# Nanobody variants against a YlxR domain-containing protein

A phenylalanine on a target helix meets residues from all three binding loops of our starting nanobody. Beside it lie a strand and a loop bearing positive charges. The target is a YlxR domain-containing protein from Chloroflexota, possibly just one domain of it.

Target sequence: MSKAKRKRSGVKHVPMRTCIGTRTQHPKRDMIRLIRTDDGHIVIDLTGKRSGSRGAYLSKSRAAAEQAIKYKRLEAEFGQPVLKEDEEAILAFFSQFD

Starting nanobody (VHH), 126 residues: EVQLVESGGGLVQPGGSLRLSCAASGFDFNLSVLSWVRQAPGKGLEWIGRITFDGSTDYNPSLKSLVTISRDNSKNTLYLQMNSLRAEDTATYYCARDAFFSKYVIPGNLGDLDYWGQGTTVTVSS

The two are predicted to dock like this:
């Protein structure tokens, strides 16, 4: 069995992020990234490959999105009001995880 | 590796119908938002429409009566049904993956499509 190239730590690096809805940590790859567009919308970053703006992360659950919206965590994270249509889009996307 | 492969193009008579397919791999198709775009010879790119993860569609208003976009998540396949075809529908048709999901704006900005298939050519001619 061939070994993957070893890193200094001796363990595979798994990037972790905090879910802004639940305040729990998860591997970045298991989460959904949200970004702010230039026109001030908060949108789902479906590919994770767009750089240049700050991202926030939610774990893949309806509750995570609901808690983020309820406690104004999106507004806090992005430093701006969040449009109702954007909240509706986020909830619609996360409804598939139940 | 992300792949989008269009098929089903060819020659069709005016007034005819055609269904194009786009086979997808290398990403989570079930969470995706996908678009169809076309380019007539000598013309610019024209966004046709998109379909979201739950099957909701948004269309270019000028093409809405002529096209239907659908998806089959069990086959990782996107479809474009075209009806009542005319000579001006002659074009190369591309499927592409949307980088973002929002209900706010129909993506007329093609720069938000982060991966494109190679295209399939449709010719409408007698």

Every structure and every effect on binding here comes from computation, not experiment. Numbering is sequential along each chain and follows no antibody scheme. All edits are to the binder, and each variant is made from and compared with the incumbent, the best design so far.

1. Q: Binder Phe53, in CDR2, rests against Ala92 and Phe93 on the target helix. If we make F53V, do we lose affinity? A: Yes, predicted affinity falls. No reliable pose emerges, but valine is plausibly too short to cover the helix as the ring does.

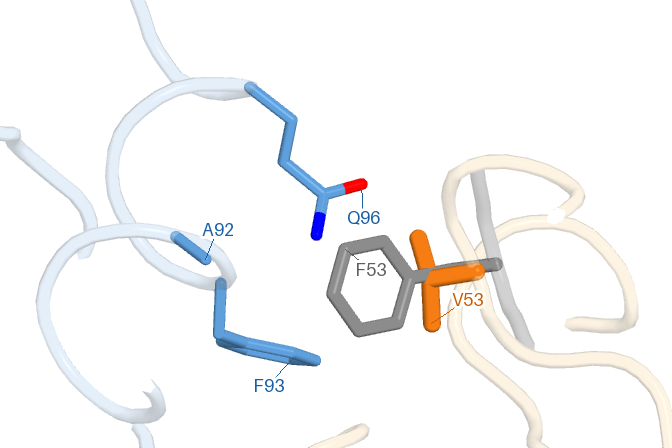
F53V on the incumbent's pose, with the old side chain gray, the new one orange, and target Ala92, Phe93 and Gln96 blue. Throughout, dashed lines are the polar contacts of just the one model drawn; the discussion ignores those that don't recur across predictions.

2. Q: Binder Phe101, in CDR3, forms a backbone hydrogen bond with target Ile44 and nestles among Ile44, Leu46, Ala89 and Phe93. We need a binder at least as good as the incumbent. Does F101N clear that bar? A: No, it is predicted to fall far short. Its contacts are uncertain, but a small polar amide seems a poor substitute for a ring in this hydrophobic patch.

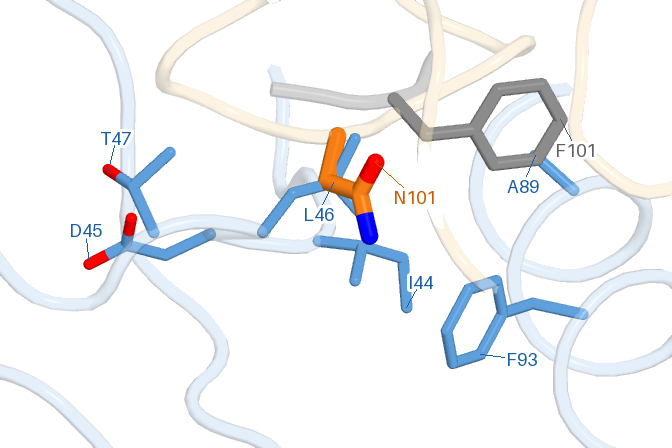
F101N on the incumbent's pose, near target Ile44, Leu46, Ala89 and Phe93.

3. Q: Binder Ala99, in CDR3, hydrogen-bonds backbone to backbone with target Leu46. Is binding impaired by A99Q? A: No, predicted binding is roughly preserved. Glutamine keeps that bond and adds contact with target Thr47, while binder Asp112 loses its salt bridge to target Arg50. Gain and loss may cancel, and the incumbent stays.

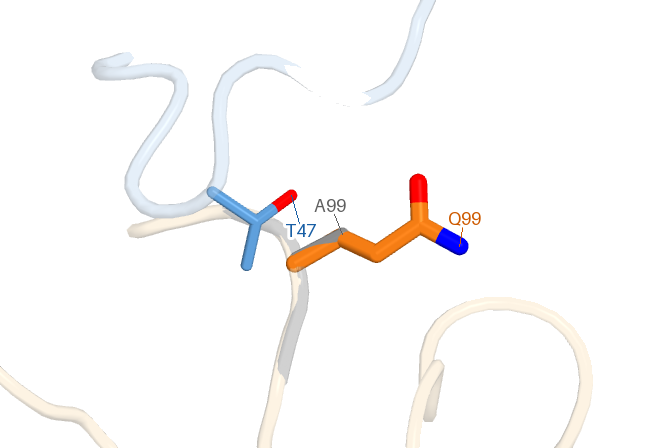
A99Q beside target Thr47.

4. Q: Binder Phe53 covers target Ala92 and Phe93, and binder Phe101 sits between the target's strand and helix. What verdict would you give F53L with F101Y? A: Unfavourable; computed binding goes down, with no dependable pose. Leucine may cover less of the helix, or tyrosine's hydroxyl may sit badly among nonpolar groups; we cannot separate the two.

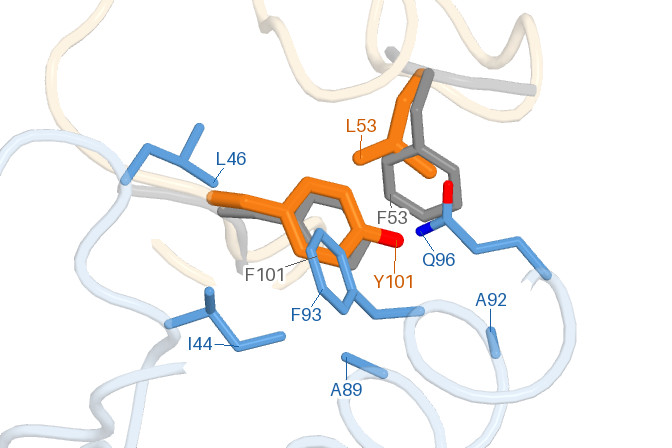
F53L and F101Y with target Ile44, Leu46, Ala89, Ala92 and Phe93.

5. Q: Binder Val33, in CDR1, touches target Leu46, while binder Phe53 lies on the helix. Does V33P with F53E disrupt association with the target? A: Yes, modelled association is severely disrupted, and the pose is unresolved. Proline could distort the backbone, and glutamate brings charge to a nonpolar surface. Either or both may be responsible.

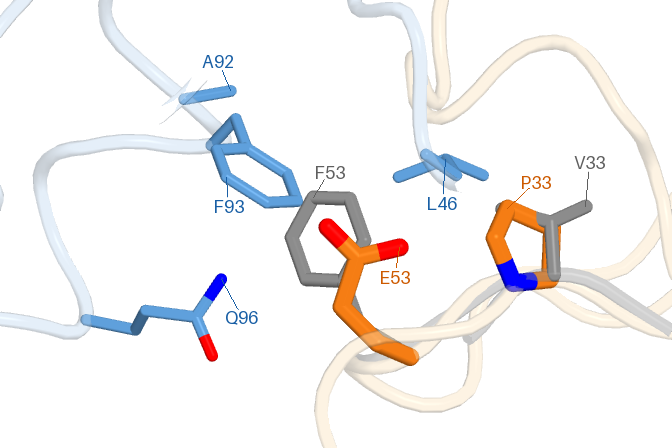
V33P and F53E on the incumbent's pose, near target Leu46, Ala92 and Phe93.

6. Q: Return to binder Ala99 and its backbone bond to target Leu46. If we make A99V, do we lose affinity? A: Yes, predicted affinity falls. We have no trustworthy contacts, but the longer glutamine is tolerated, so size alone is an unlikely cause. Valine branches at its beta carbon, which may crowd the paired backbones.

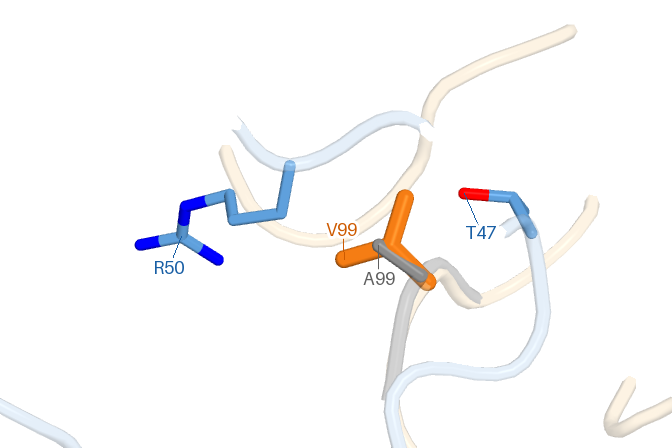
A99V beside target Thr47 and Arg50.

7. Q: The ring of binder Phe101 contacts target Ile44, Leu46, Ala89 and Phe93. Is F101L at least as good as the incumbent? A: No, its predicted binding falls far short, and its placement is uncertain. Hydrophobicity alone appears insufficient; the patch probably needs the reach and flat face of a ring.

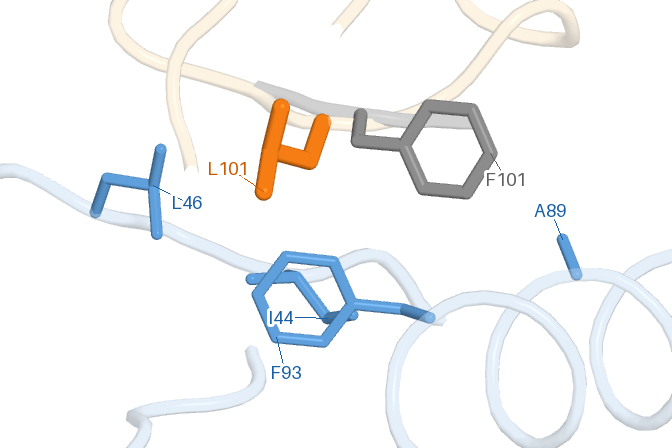
F101L among target Ile44, Leu46, Ala89 and Phe93.

8. Q: In CDR3, binder Phe100 leans on target Val43 and Arg50, and binder Asp114 hydrogen-bonds to target Thr47. Is binding impaired by F100I with D114Y? A: Yes, heavily impaired in the prediction, which settles on no pose. Isoleucine reshapes a packing contact, and tyrosine replaces a small acid near a positively charged target loop. Neither edit can be blamed individually.

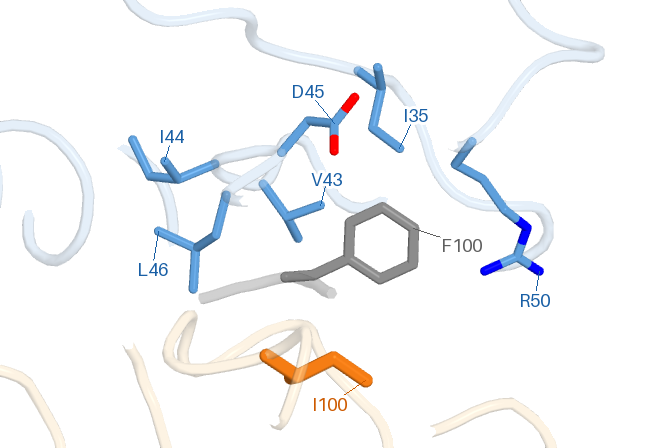
F100I on the incumbent's pose, near target Ile35, Val43, Asp45 and Arg50.

9. Q: Binder Asn30, in CDR1, only grazes target Gln96, whereas binder Phe101 occupies the hydrophobic patch. How would you judge N30F with F101L? A: Unfavourable; computed binding drops sharply, leaving no clear geometry. F101L alone already costs a great deal, and a ring at position 30 does not rescue it.

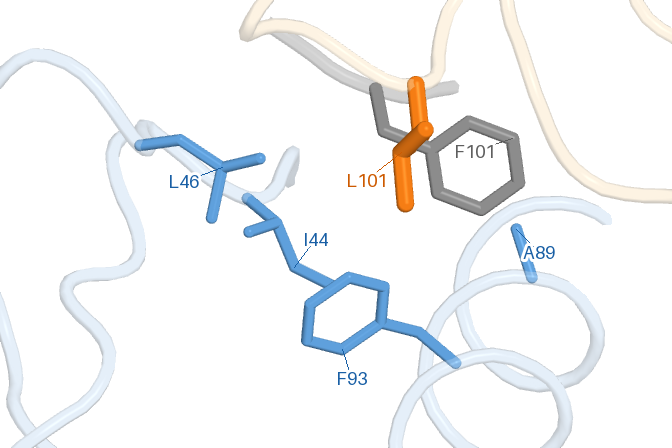
F101L, one of the paired edits, with target Ile44, Leu46, Ala89 and Phe93.

10. Q: Binder Leu31, in CDR1, lies against target Phe93, Gln96 and Phe97, and binder Phe53 meets the same helix. Does L31N with F53V disrupt association? A: Yes, predicted association is badly disrupted, with no credible pose. F53V alone costs less, which suggests that losing leucine's nonpolar contacts adds to the damage.

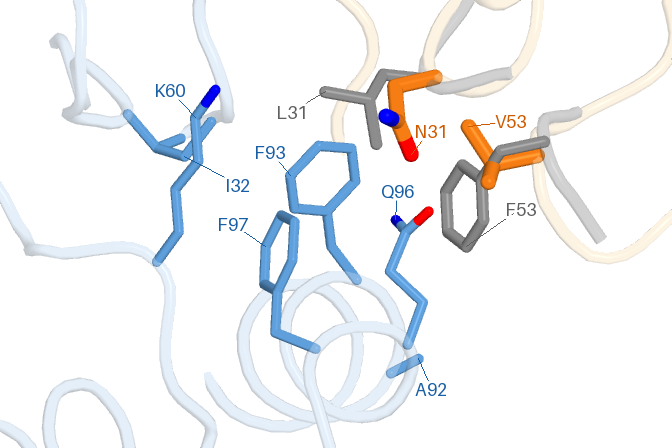
L31N and F53V on the incumbent's pose, near target Ala92, Phe93, Gln96 and Phe97.

11. Q: Binder Ala99 lies close enough to target Leu46 for their backbones to bond. If we make A99I, do we lose affinity? A: Yes, expected affinity falls steeply. The new contacts are unknown, but isoleucine is beta-branched like valine and larger, which fits the idea of crowding near the backbone.

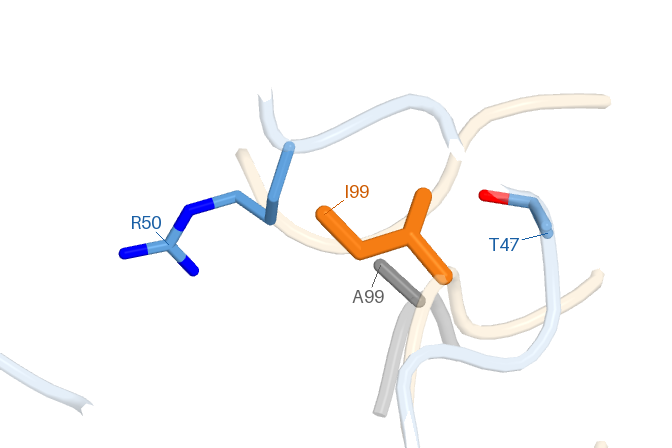
A99I beside target Thr47 and Arg50.

12. Q: Binder Leu31 touches target Phe93, Gln96 and Phe97. Does L31S clear the bar set by the incumbent? A: No, it is predicted to miss by a wide margin. Lacking a firm pose, we can only infer that serine is too short and polar to replace leucine's packing, and offers nothing in exchange.

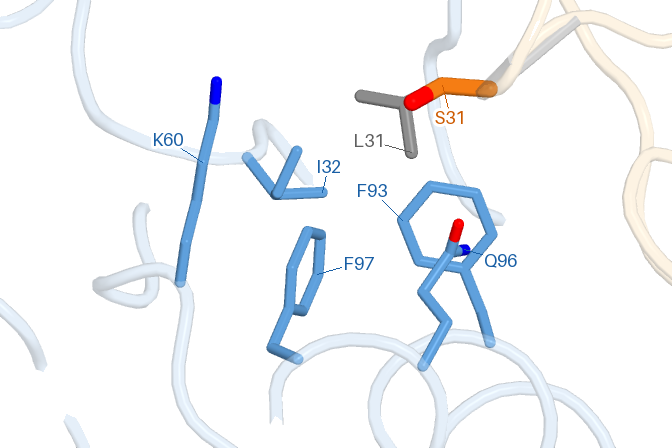
L31S on the incumbent's pose, near target Lys60, Phe93, Gln96 and Phe97.

13. Q: Binder Phe101 spans the patch from target Ile44 to Phe93. Is binding impaired by F101D? A: Yes, predicted binding is impaired, plausibly because the ring is gone and a charge is costly to bury. The loss is smaller than with asparagine or leucine, and we have no reliable contacts to explain why.

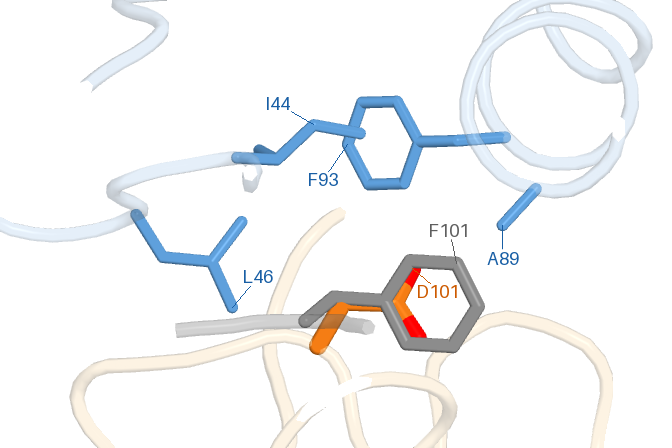
F101D among target Ile44, Leu46, Ala89 and Phe93.

14. Q: Besides its ring contacts, binder Phe101 has that backbone bond to target Ile44. What verdict would you give F101P? A: Unfavourable; computed binding goes far down, and the pose is uncertain. Proline has neither an aromatic ring nor a backbone NH, so both packing and backbone pairing may suffer.

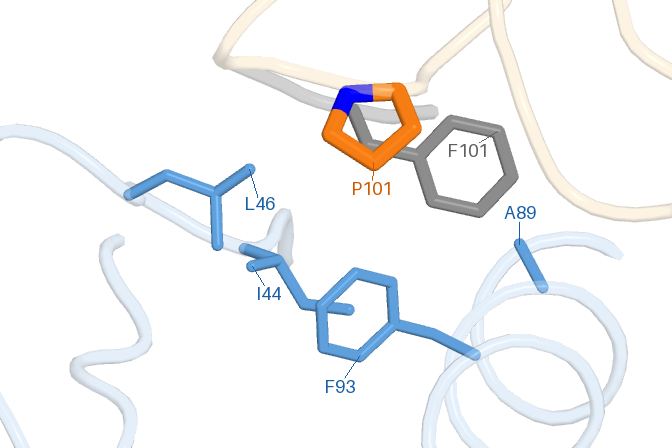
F101P among target Ile44, Leu46, Ala89 and Phe93.

15. Q: Binder Lys103, in CDR3, rests on Ala89 of the target helix. Does K103L disrupt association? A: No, predicted association is strongly promoted. Leucine keeps the contact with target Ala89 and also lies against Glu88. It probably covers the alanine and the glutamate's carbon stem better than a flexible, charged lysine can. This variant becomes the incumbent.

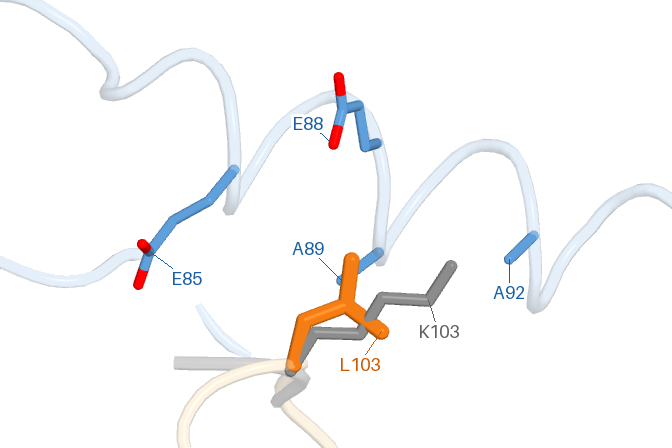
K103L with target Glu85, Glu88, Ala89 and Ala92.

16. Q: Binder Asp98, in CDR3, makes only glancing contact with target Leu46 and Thr47. If we make D98K, do we lose affinity? A: Yes, predicted affinity falls sharply, and no convincing pose remains. Such light contacts do not explain the loss. Perhaps the aspartate supports the shape of CDR3, or lysine is unwelcome near the target's positive loop.

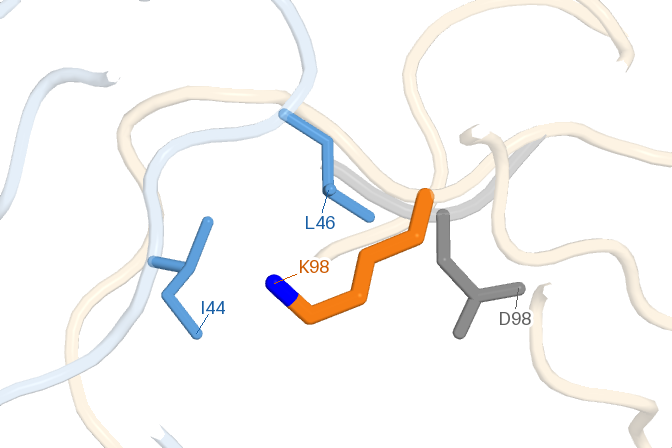
D98K on the incumbent's pose, near target Ile44 and Leu46.

17. Q: In the incumbent, binder Tyr104 of CDR3 sits against target His41. We again need a binder at least as good. Does Y104R clear that bar? A: Yes, and it is predicted to surpass it. Arginine stays against target His41, hydrogen-bonds to it, and forms a salt bridge with target Asp39. A long, positive side chain seems to suit this acidic edge of the site. Y104R joins K103L in the incumbent.

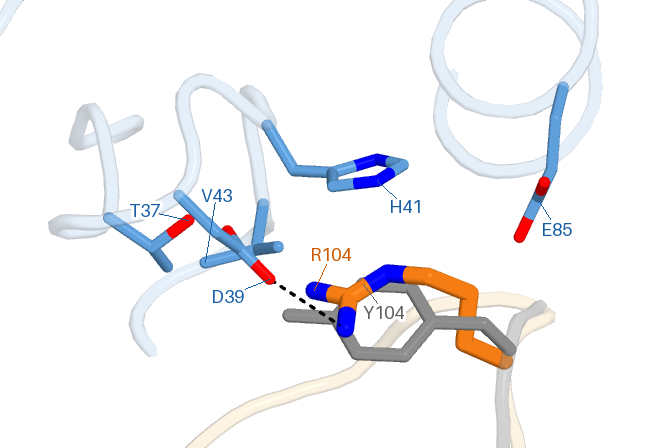
Y104R with target Asp39, His41 and Glu85.

18. Q: In CDR3, binder Arg97 contacts target Thr47, and binder Phe100 now touches target Ile35, Val43, Asp45 and Arg50. Is binding impaired by R97N with F100T? A: Not at all; predicted binding is enhanced. The asparagine scarcely reaches target Thr47 and the threonine retains only target Val43, while binder Arg104 gains a salt bridge to target Glu85. The thinner contacts at the edited positions do not explain the gain. The loop may settle differently, or benefit from less positive charge near target Lys49 and Arg50. Both edits enter the incumbent, and neither can claim the credit alone.

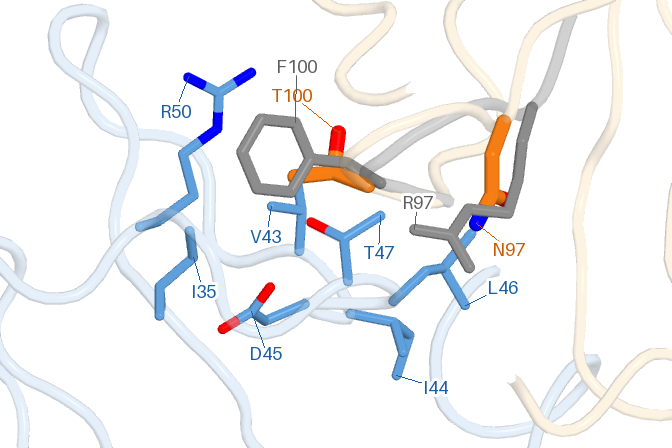
R97N and F100T with target Ile35, Val43, Asp45, Thr47 and Arg50.

19. Q: Binder Leu31 still lies against target Phe93, Gln96 and Phe97. What verdict would you give L31E? A: Neutral; computed binding is about flat. Glutamate keeps only Phe97 of those partners but forms a salt bridge with target Lys60. That may repay the lost packing in a way uncharged serine and asparagine cannot. The incumbent keeps its leucine.

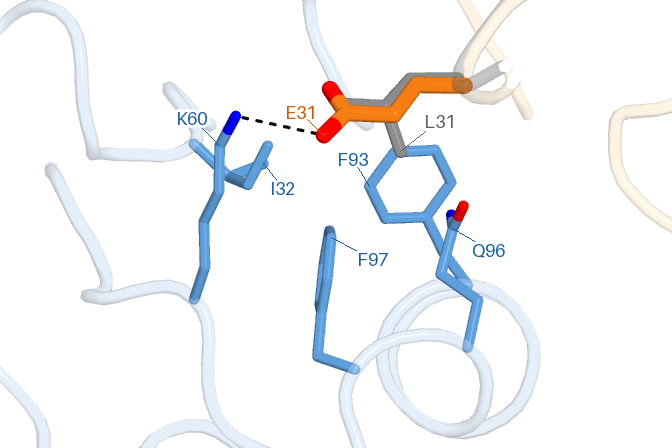
L31E with target Lys60, Phe93, Gln96 and Phe97.

The best design overall is variant 18, which carries R97N, F100T, K103L and Y104R. Its interface is modelled with confidence, and it is predicted to bind far better than the start.

Final sequence: EVQLVESGGGLVQPGGSLRLSCAASGFDFNLSVLSWVRQAPGKGLEWIGRITFDGSTDYNPSLKSLVTISRDNSKNTLYLQMNSLRAEDTATYYCANDATFSLRVIPGNLGDLDYWGQGTTVTVSS

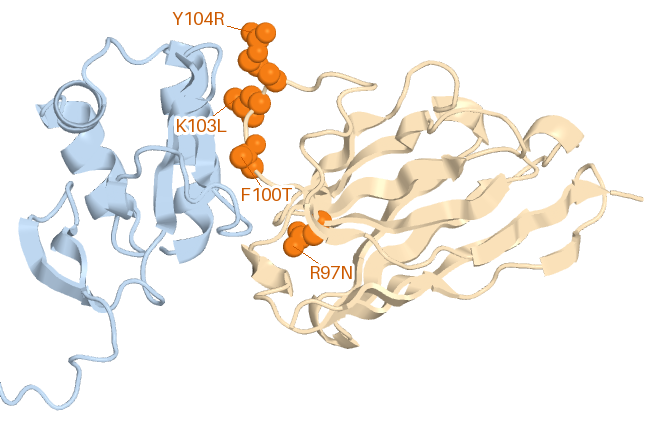
The whole final complex, with the target pale blue, the binder pale orange, and side chains that differ from the start as orange spheres.

So what does this target want from a binder? At the centre, the predictions favour phenylalanine at binder position 101, set among target Ile44, Leu46, Ala89 and Phe93, with the backbones of binder residues 99 and 101 bonded to the target's strand and adjoining loop. Binder position 99 takes alanine or glutamine. Along the target helix, they favour a binder with phenylalanine at 53, leucine at 103, and either leucine at 31 or a glutamate that reaches target Lys60.

At the edges, they favour arginine at binder position 104, near target His41 and its acidic neighbours, and binder Asn97 and Thr100 as a pair. In the final model, binder Asp112 and Asp114 also form salt bridges with target Arg50, and binder Val33 rests on target Leu46, though no variant isolates these residues.

The predictions argue against giving up the binder's phenylalanine at 53 or 101, and against beta-branched side chains at 99, short neutral polar ones at 31, or lysine in place of its Asp98.